# Reading a nanobody interface on a Pseudomonas protease

The surface covered by this nanobody consists of several beta strands, their neighboring loops and a helical stretch. It belongs to the target, membrane-associated Zn-dependent protease 1 from Pseudomonas, and the sequence shown may be just one domain. Every structure here is computed, and every binding outcome is inferred from those structures, with nothing measured.

Target sequence: MQSWAAGELHLNFHMGGSTNGSGFVGGTLINTGDEPVAHSYLVVTLLDAQCRPLRSVMESFDSIAAGQERSFRIAVGSDLKRYRLLSIKGFDAEGFELVAVDDSEAILKAREAEERAYCAQGKRSAAS

Starting nanobody: EVQLVESGGGLVQAGGSLRLSCVASGITISGGILAWYRQPPGNERDWVATIYGEATMYADSVKGRFTVSRDNAKNTLYLQMNSLEPEDTATYYCWDFTSDIWGQGTLVTVSS

Here is the predicted structure of the unmutated complex.
């Protein structure tokens, strides 16, 4: 049986959190393919309490071997309220782009009502 | 009504082990993002570990010593804590990402 060998990058999940009074964006990546993902990165956009963009941050990763999981934790300081995933990319050793997928979209959809309420309250709280 | 109830805390000597449990009701924890946090005395609540499916993530201070897991049939999240140190003394909370609900906590005290 013949198969095409390639790396394939998956973002299993991502979340915001706090440690030692400082915010972070963290999660896990996995290479579900048969070859390494030689280089990869993700970009998140940080949001204020009214869900307006503040700035974007990038985290890059060296090689992720076939079948390997890589956890990450991007320090974002005490000003984190919300964030959005902007981009995820992976590349092979020759620099060709590989499949990169955000597998967390269904999970994030489950929180849409809470997110919408949070962002609406942030806009209203200054008036109340 | 969503509830998370932690148990398994207690007094343990340094180097010892404990397993904490978090029983969920009102939600199904399979396929969800669940986490453990801890609040040391006089300090803020700090992230400890997260589980989603088979994926796990740990704070640097506990990596290699703590293991998060779940039993979907019992709708229960676990934290296995090995090689405990006095610095691990805290109230431990479980947290559900989707509902943003916290448990009431269980106290772990590690004596030297």

Residues are numbered sequentially along each chain, with no antibody numbering scheme. Each candidate makes one replacement in the template, the best binder so far. At the outset, the binder's framework residue W47 forms a backbone-to-backbone hydrogen bond with target S18, while its CDR loops meet the strands and helix.

## 1. A55F

Binder A55, in CDR2, rests against target T28. Is A55F predicted to bind more tightly or more loosely than the template?

Much more tightly. F55 keeps T28 and also reaches target F13 and S71, probably because its ring covers strand surface that a methyl group cannot. This candidate becomes the template.

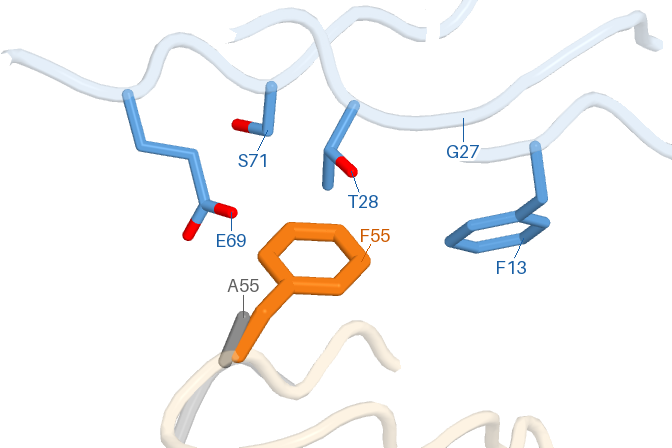
A55F near target F13, T28 and S71, with the old binder laid onto the new pose, the old side chain gray, the new one orange and target residues blue. Dashes in these pictures mark polar contacts in a single prediction; a bond that most other predictions lack is treated as absent in the text.

## 2. F97I

In CDR3, F97 contacts target F13, S104 and I107 and forms a backbone hydrogen bond to R111. Should someone ordering F97I expect better or worse binding?

Far worse; predicted binding falls steeply. The model finds no reliable placement for this candidate, suggesting that a short, branched side chain cannot stand in for the ring.

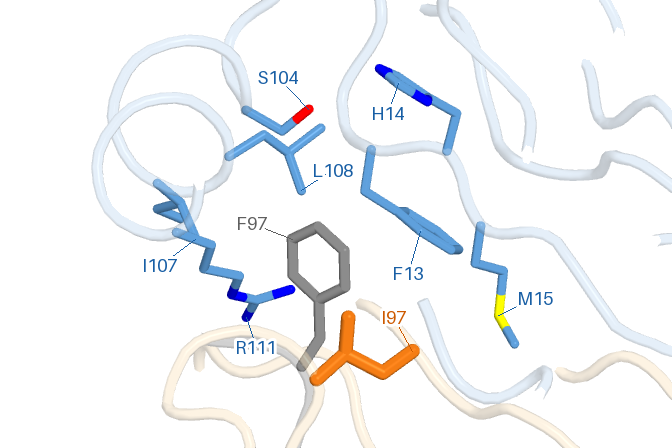
F97I laid onto the earlier design's pose, near target F13, S104, I107 and R111.

## 3. F97A

The binder's F97 ring lies between target F13 on a strand and I107 on the helix. With F97A, does predicted binding go down?

Yes, it drops sharply. The complex cannot be modelled with confidence. Alanine presumably leaves the space between strand and helix unfilled.

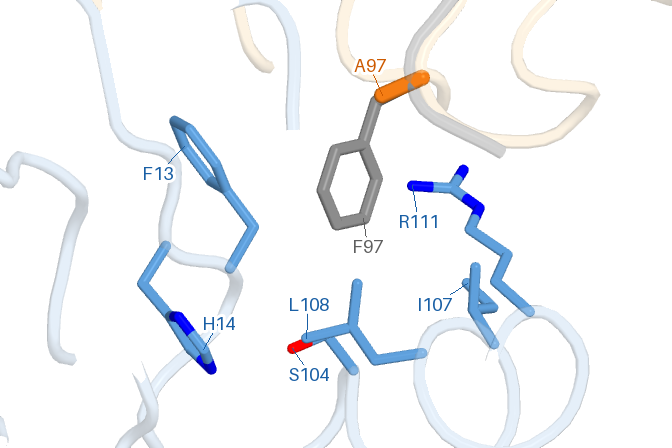
F97A laid onto the earlier design's pose, near target F13, S104 and I107.

## 4. F97M

F97M puts a long, flexible side chain where the ring meets target F13, S104 and I107. Is the modelled grip tighter or looser?

Looser. M97 only grazes target H14, M15, I107 and R111. The loss is smaller than with isoleucine or alanine, perhaps because methionine has the reach of a ring, though not its flat face.

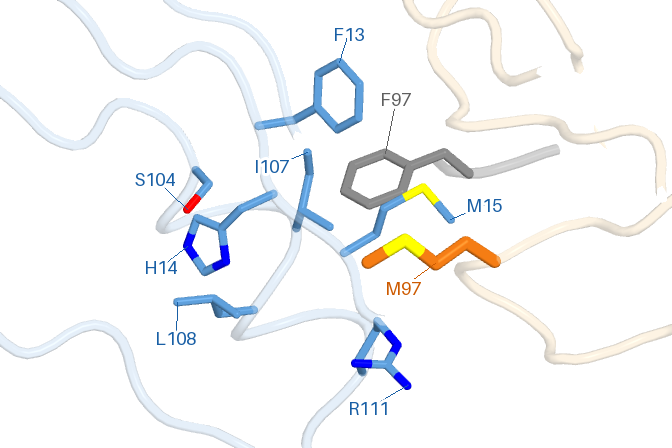
F97M with target F13, H14, M15, I107 and R111.

## 5. S99D

S99, in CDR3, makes only glancing contact with target R111. Is S99D expected to bind better or worse?

Worse; predicted binding drops. D99 likewise just brushes R111, with no salt bridge despite the opposite charges. The contacts do not explain the loss.

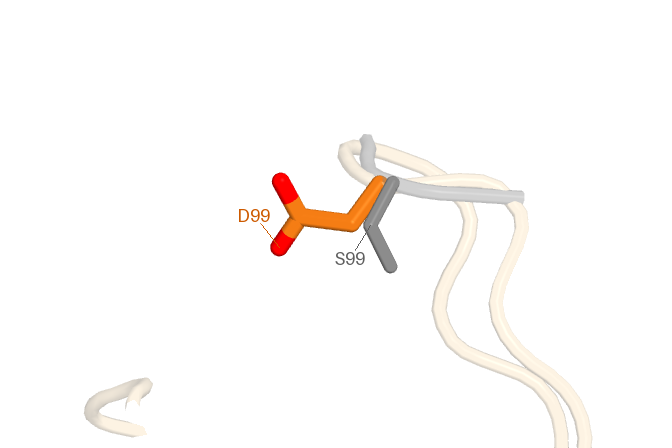
S99D, with no target residue close enough to be drawn.

## 6. S99W

If S99W places a large ring at that same light contact with target R111, does predicted binding go down?

Yes, by a wide margin, and no dependable pose emerges. Since aspartate also loses, this part of CDR3 may need a small, neutral residue.

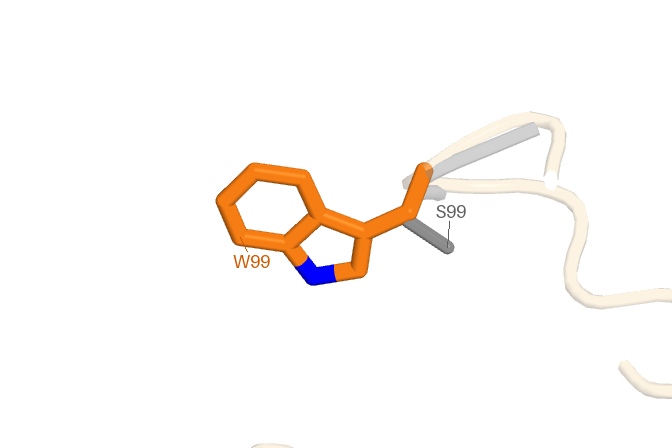
S99W laid onto the earlier design's pose, with no target residue close enough to be drawn.

## 7. F97Y

F97Y adds a hydroxyl to the ring that touches target F13, S104 and I107. Is the candidate predicted to hold more tightly or more loosely?

Much more tightly. Y97 keeps those contacts and the backbone bond to R111, adds target H14 and M15, and hydrogen-bonds to the H14 backbone. The hydroxyl probably anchors the ring to the strand, which no other side chain tried here can do in the same way. The template now carries A55F/F97Y.

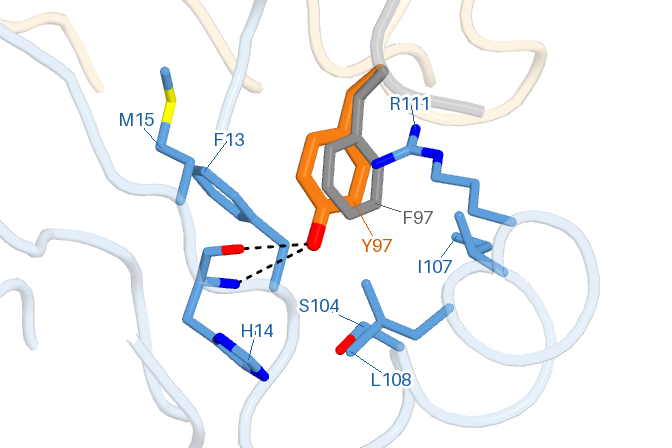
F97Y with target F13, H14, M15, S104, I107 and R111.

## 8. T98I

The next CDR3 residue, T98, lies against target I107. Would you expect T98I to bind better or worse?

Far worse, according to the prediction. The binder shifts, and I98 meets target R111, E114 and E115, with a backbone hydrogen bond to R82. Despite gains elsewhere, binder F55 loses T28 and S71, and binder I33 loses F13. The new contacts seem a poor trade for the original seating.

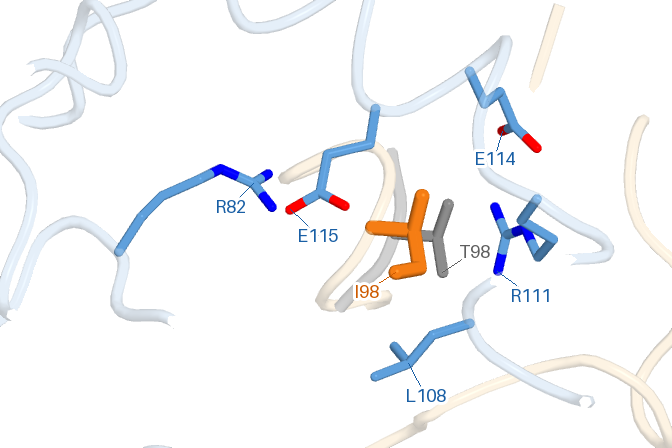
T98I near target R82, R111, E114 and E115, with the old binder laid onto the new pose.

## 9. F55T

Binder F55 covers target F13, T28 and S71. Does F55T lower predicted binding?

Yes, greatly. T55 gives up those contacts for a hydrogen bond to target E69, while binder M57 moves from M15 to F13. A polar link apparently cannot make up for the ring's broad coverage.

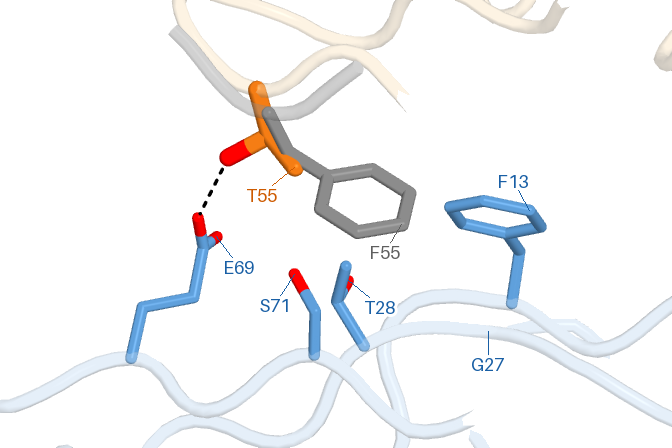
F55T with target F13, T28, E69 and S71.

## 10. M57D

In CDR2, M57 nestles against target M15. Is M57D modelled to bind more tightly or more loosely?

Far more loosely, with no trustworthy pose. A short, charged side chain is probably a poor match for this nonpolar patch.

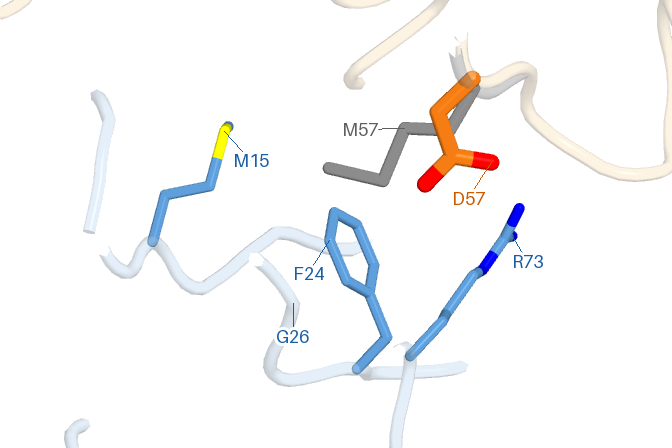
M57D laid onto the earlier design's pose, near target M15, F24, G26 and R73.

## 11. G31D

G31, in CDR1, has no lasting contact with the target. Should an order for G31D be expected to yield a better or worse binder?

Better; predicted binding improves. D31 makes no steady contact either, so the contacts offer no explanation, though replacing glycine might restrain the loop. The template becomes G31D/A55F/F97Y.

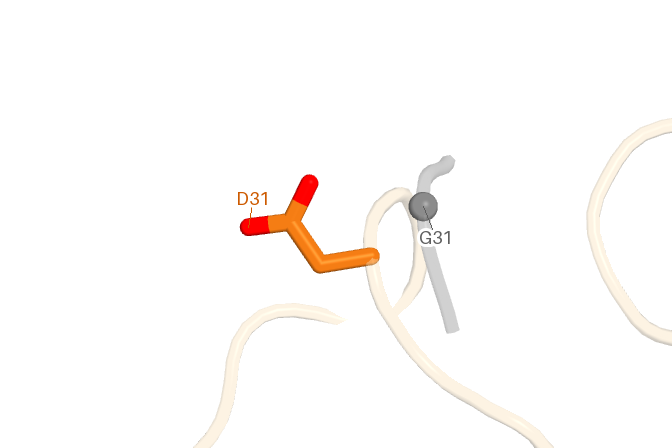
G31D, with no target residue close enough to be drawn.

## 12. Y97F

Binder Y97 spans target F13, H14, M15, S104 and I107 and hydrogen-bonds to the H14 backbone. If Y97F removes its hydroxyl, does predicted binding go down?

Yes, steeply. F97 picks up target L108 but loses H14, M15 and the bond to H14. This reversal supports the hydroxyl as the source of tyrosine's advantage.

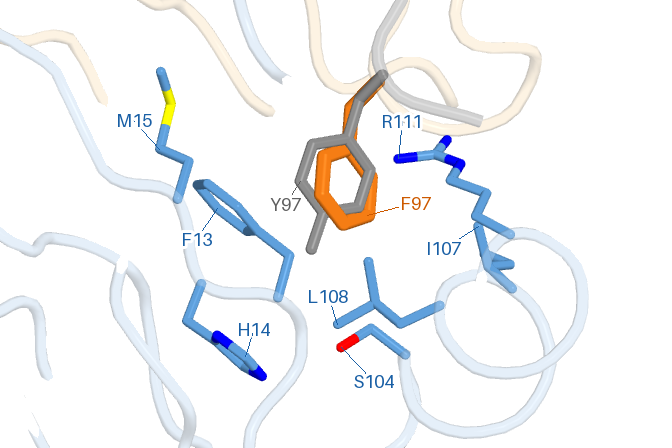
Y97F with target F13, H14, M15, I107 and L108.

## 13. D96G

D96, in CDR3, only skims target R111. Does the model have D96G binding more tightly or more loosely?

Much more loosely. G96 has no stable contact and the pose moves. Binder I33 and Y52 gain target I107, but Y52 loses N12, F55 loses S71 and M57 loses F24. D96 may help hold CDR3 in shape.

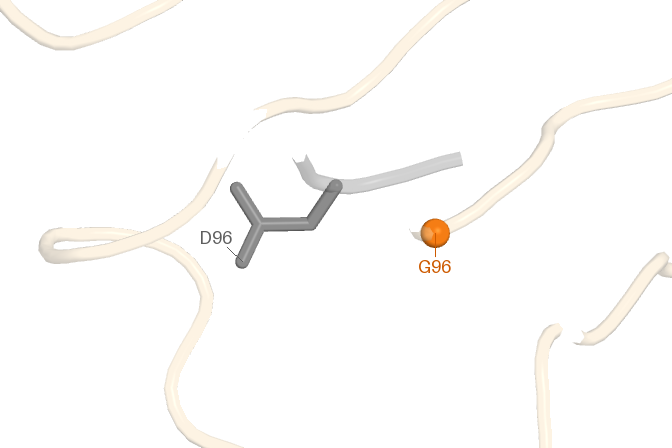
D96G, with no target residue close enough to be drawn.

## 14. G32Y

G32, in CDR1, makes no consistent target contact. Is the forecast for G32Y better or worse?

Far worse; computed binding falls heavily. Y32 finds no steady partner, and binder Y97 loses target M15, although binder E44 gains a salt bridge to R124 and W95 reaches A127. The cause is unclear, but the ring may disturb the binder's own loops.

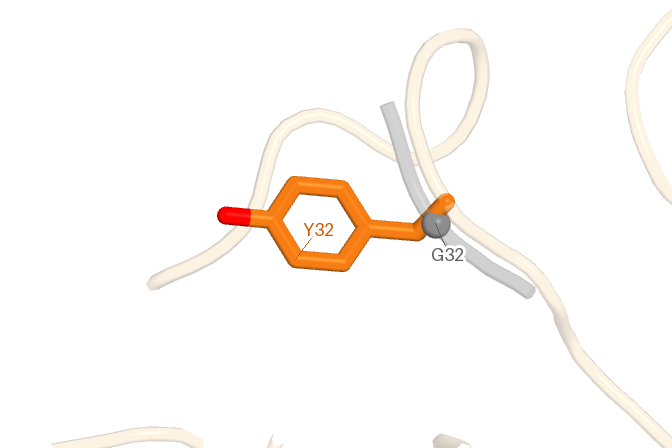
G32Y, with no target residue close enough to be drawn.

## 15. F55G

F55G removes the side chain lying across target F13, T28 and S71. Does predicted binding fall?

Yes, a long way. G55 holds no regular contact. Binder Y52 leaves target N12 for T28 and S71, and M57 loses M15 and F24. As with threonine, losing the ring seems to unsettle neighboring CDR2 residues too.

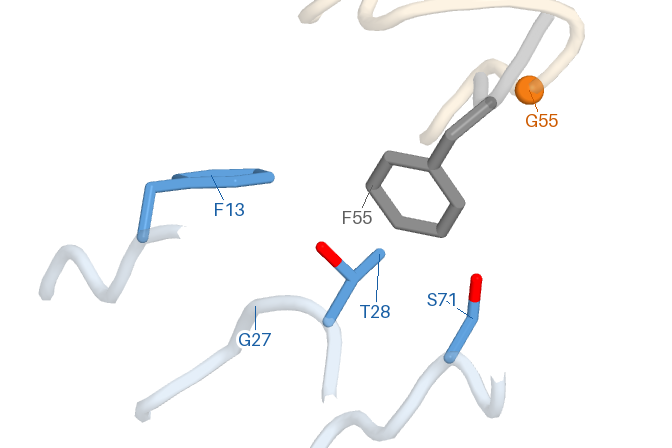
F55G with target F13, G27, T28 and S71.

## 16. D100S

In CDR3, D100 touches target R111 and sits near the like-charged E114. Is D100S predicted to bind more tightly or more loosely?

Neither; it binds about as well in the model. S100 keeps R111 and removes the like-charge pairing. Elsewhere, binder E44 and D46 gain polar links while M57 loses target F24. The charge at position 100 seems to matter little, and the template stays unchanged.

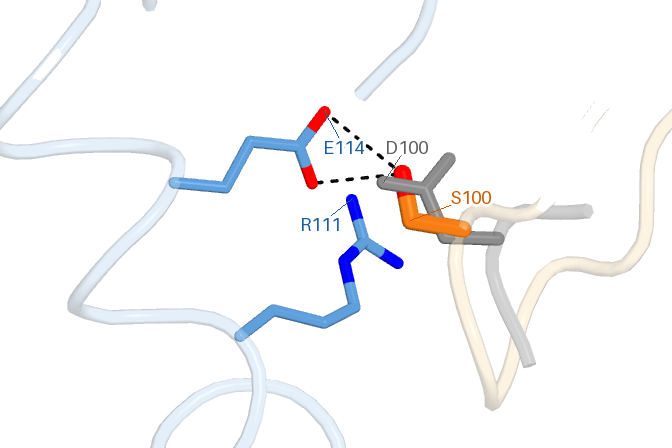
D100S with target R111 and E114.

## 17. M57Y

Binder M57 now contacts both M15 and F24 of the target. Would M57Y be expected to bind better or worse?

Far worse; predicted binding drops, and the placement is uncertain. Taken with aspartate, this suggests that the site wants a flexible, nonpolar chain and accommodates neither a charge nor a rigid ring.

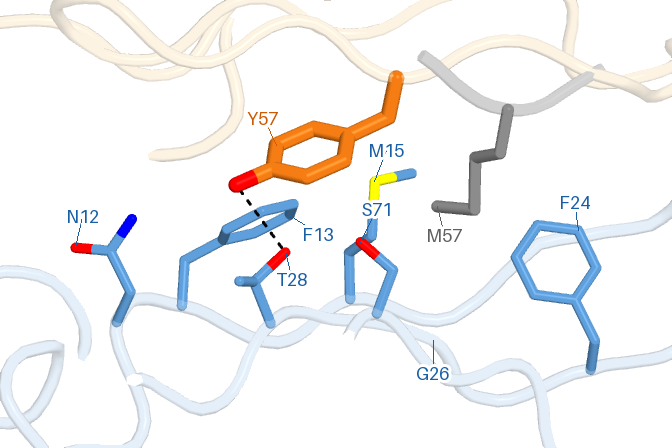
M57Y with target F13, M15, F24 and G26.

## 18. W95E

W95, at the base of CDR3, lightly touches target M15 and R111. With W95E, does predicted binding go down?

Yes, it drops. E95 makes no steady contact and the binder repositions. Its I33 and Y52 gain target I107, while D46 loses T19 and F55 loses T28. The tryptophan may support the binder's seating more than its light contacts imply.

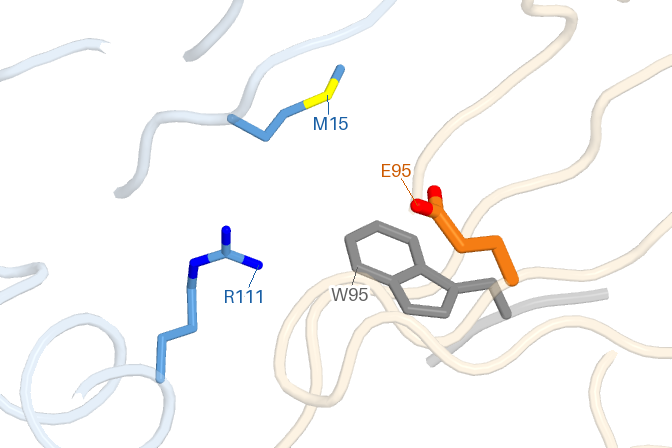
W95E with target M15 and R111.

## 19. A59Y

A59, in CDR2, sits against target T19. Is A59Y predicted to bind more tightly or more loosely?

Much more loosely. Y59 still touches T19, and the binder even gains a W47 backbone hydrogen bond to T19 and a D60 salt bridge to target R73. These contacts do not account for the loss; crowding by the ring is one possibility.

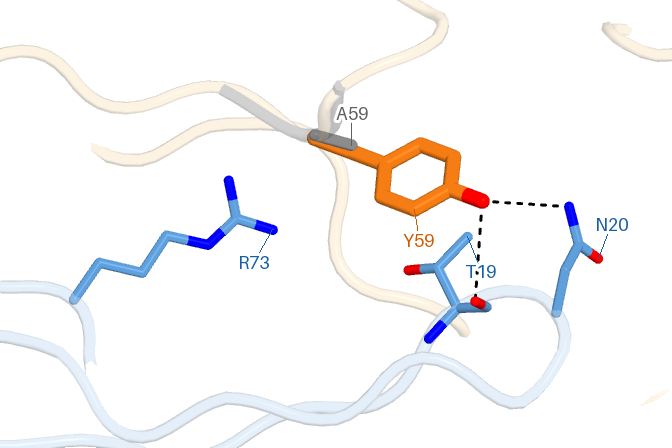
A59Y with target T19, N20 and R73.

## What this target wants from a binder

The best design overall carries G31D/A55F/F97Y. It is predicted to bind far better than the starting nanobody, with a confidently modelled interface.

Final nanobody: EVQLVESGGGLVQAGGSLRLSCVASGITISDGILAWYRQPPGNERDWVATIYGEFTMYADSVKGRFTVSRDNAKNTLYLQMNSLEPEDTATYYCWDYTSDIWGQGTLVTVSS

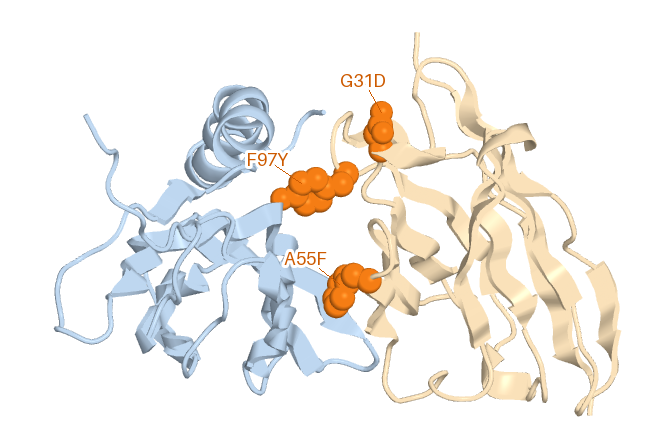
The whole final complex, with the target pale blue, the binder pale orange and the side chains that differ from the start as orange spheres.

The predictions favor an interface centered on target F13 and M15. Binder position 97 does best with tyrosine, which spans strand and helix and hydrogen-bonds to the H14 backbone. Position 55 favors a phenylalanine ring over target F13, T28 and S71, and position 57 a flexible methionine against M15 and F24. Binder I33, W47, T50 and Y52 also line the interface, though no replacement tests them.

Around this core, the predictions favor aspartate over glycine at binder position 31, accept aspartate or serine at 100, and prefer keeping W95, D96 and T98. They argue against shrinking the rings at 55 and 97, putting charge at 57, 95 or 99, or adding bulky aromatics at 32, 57, 59 or 99.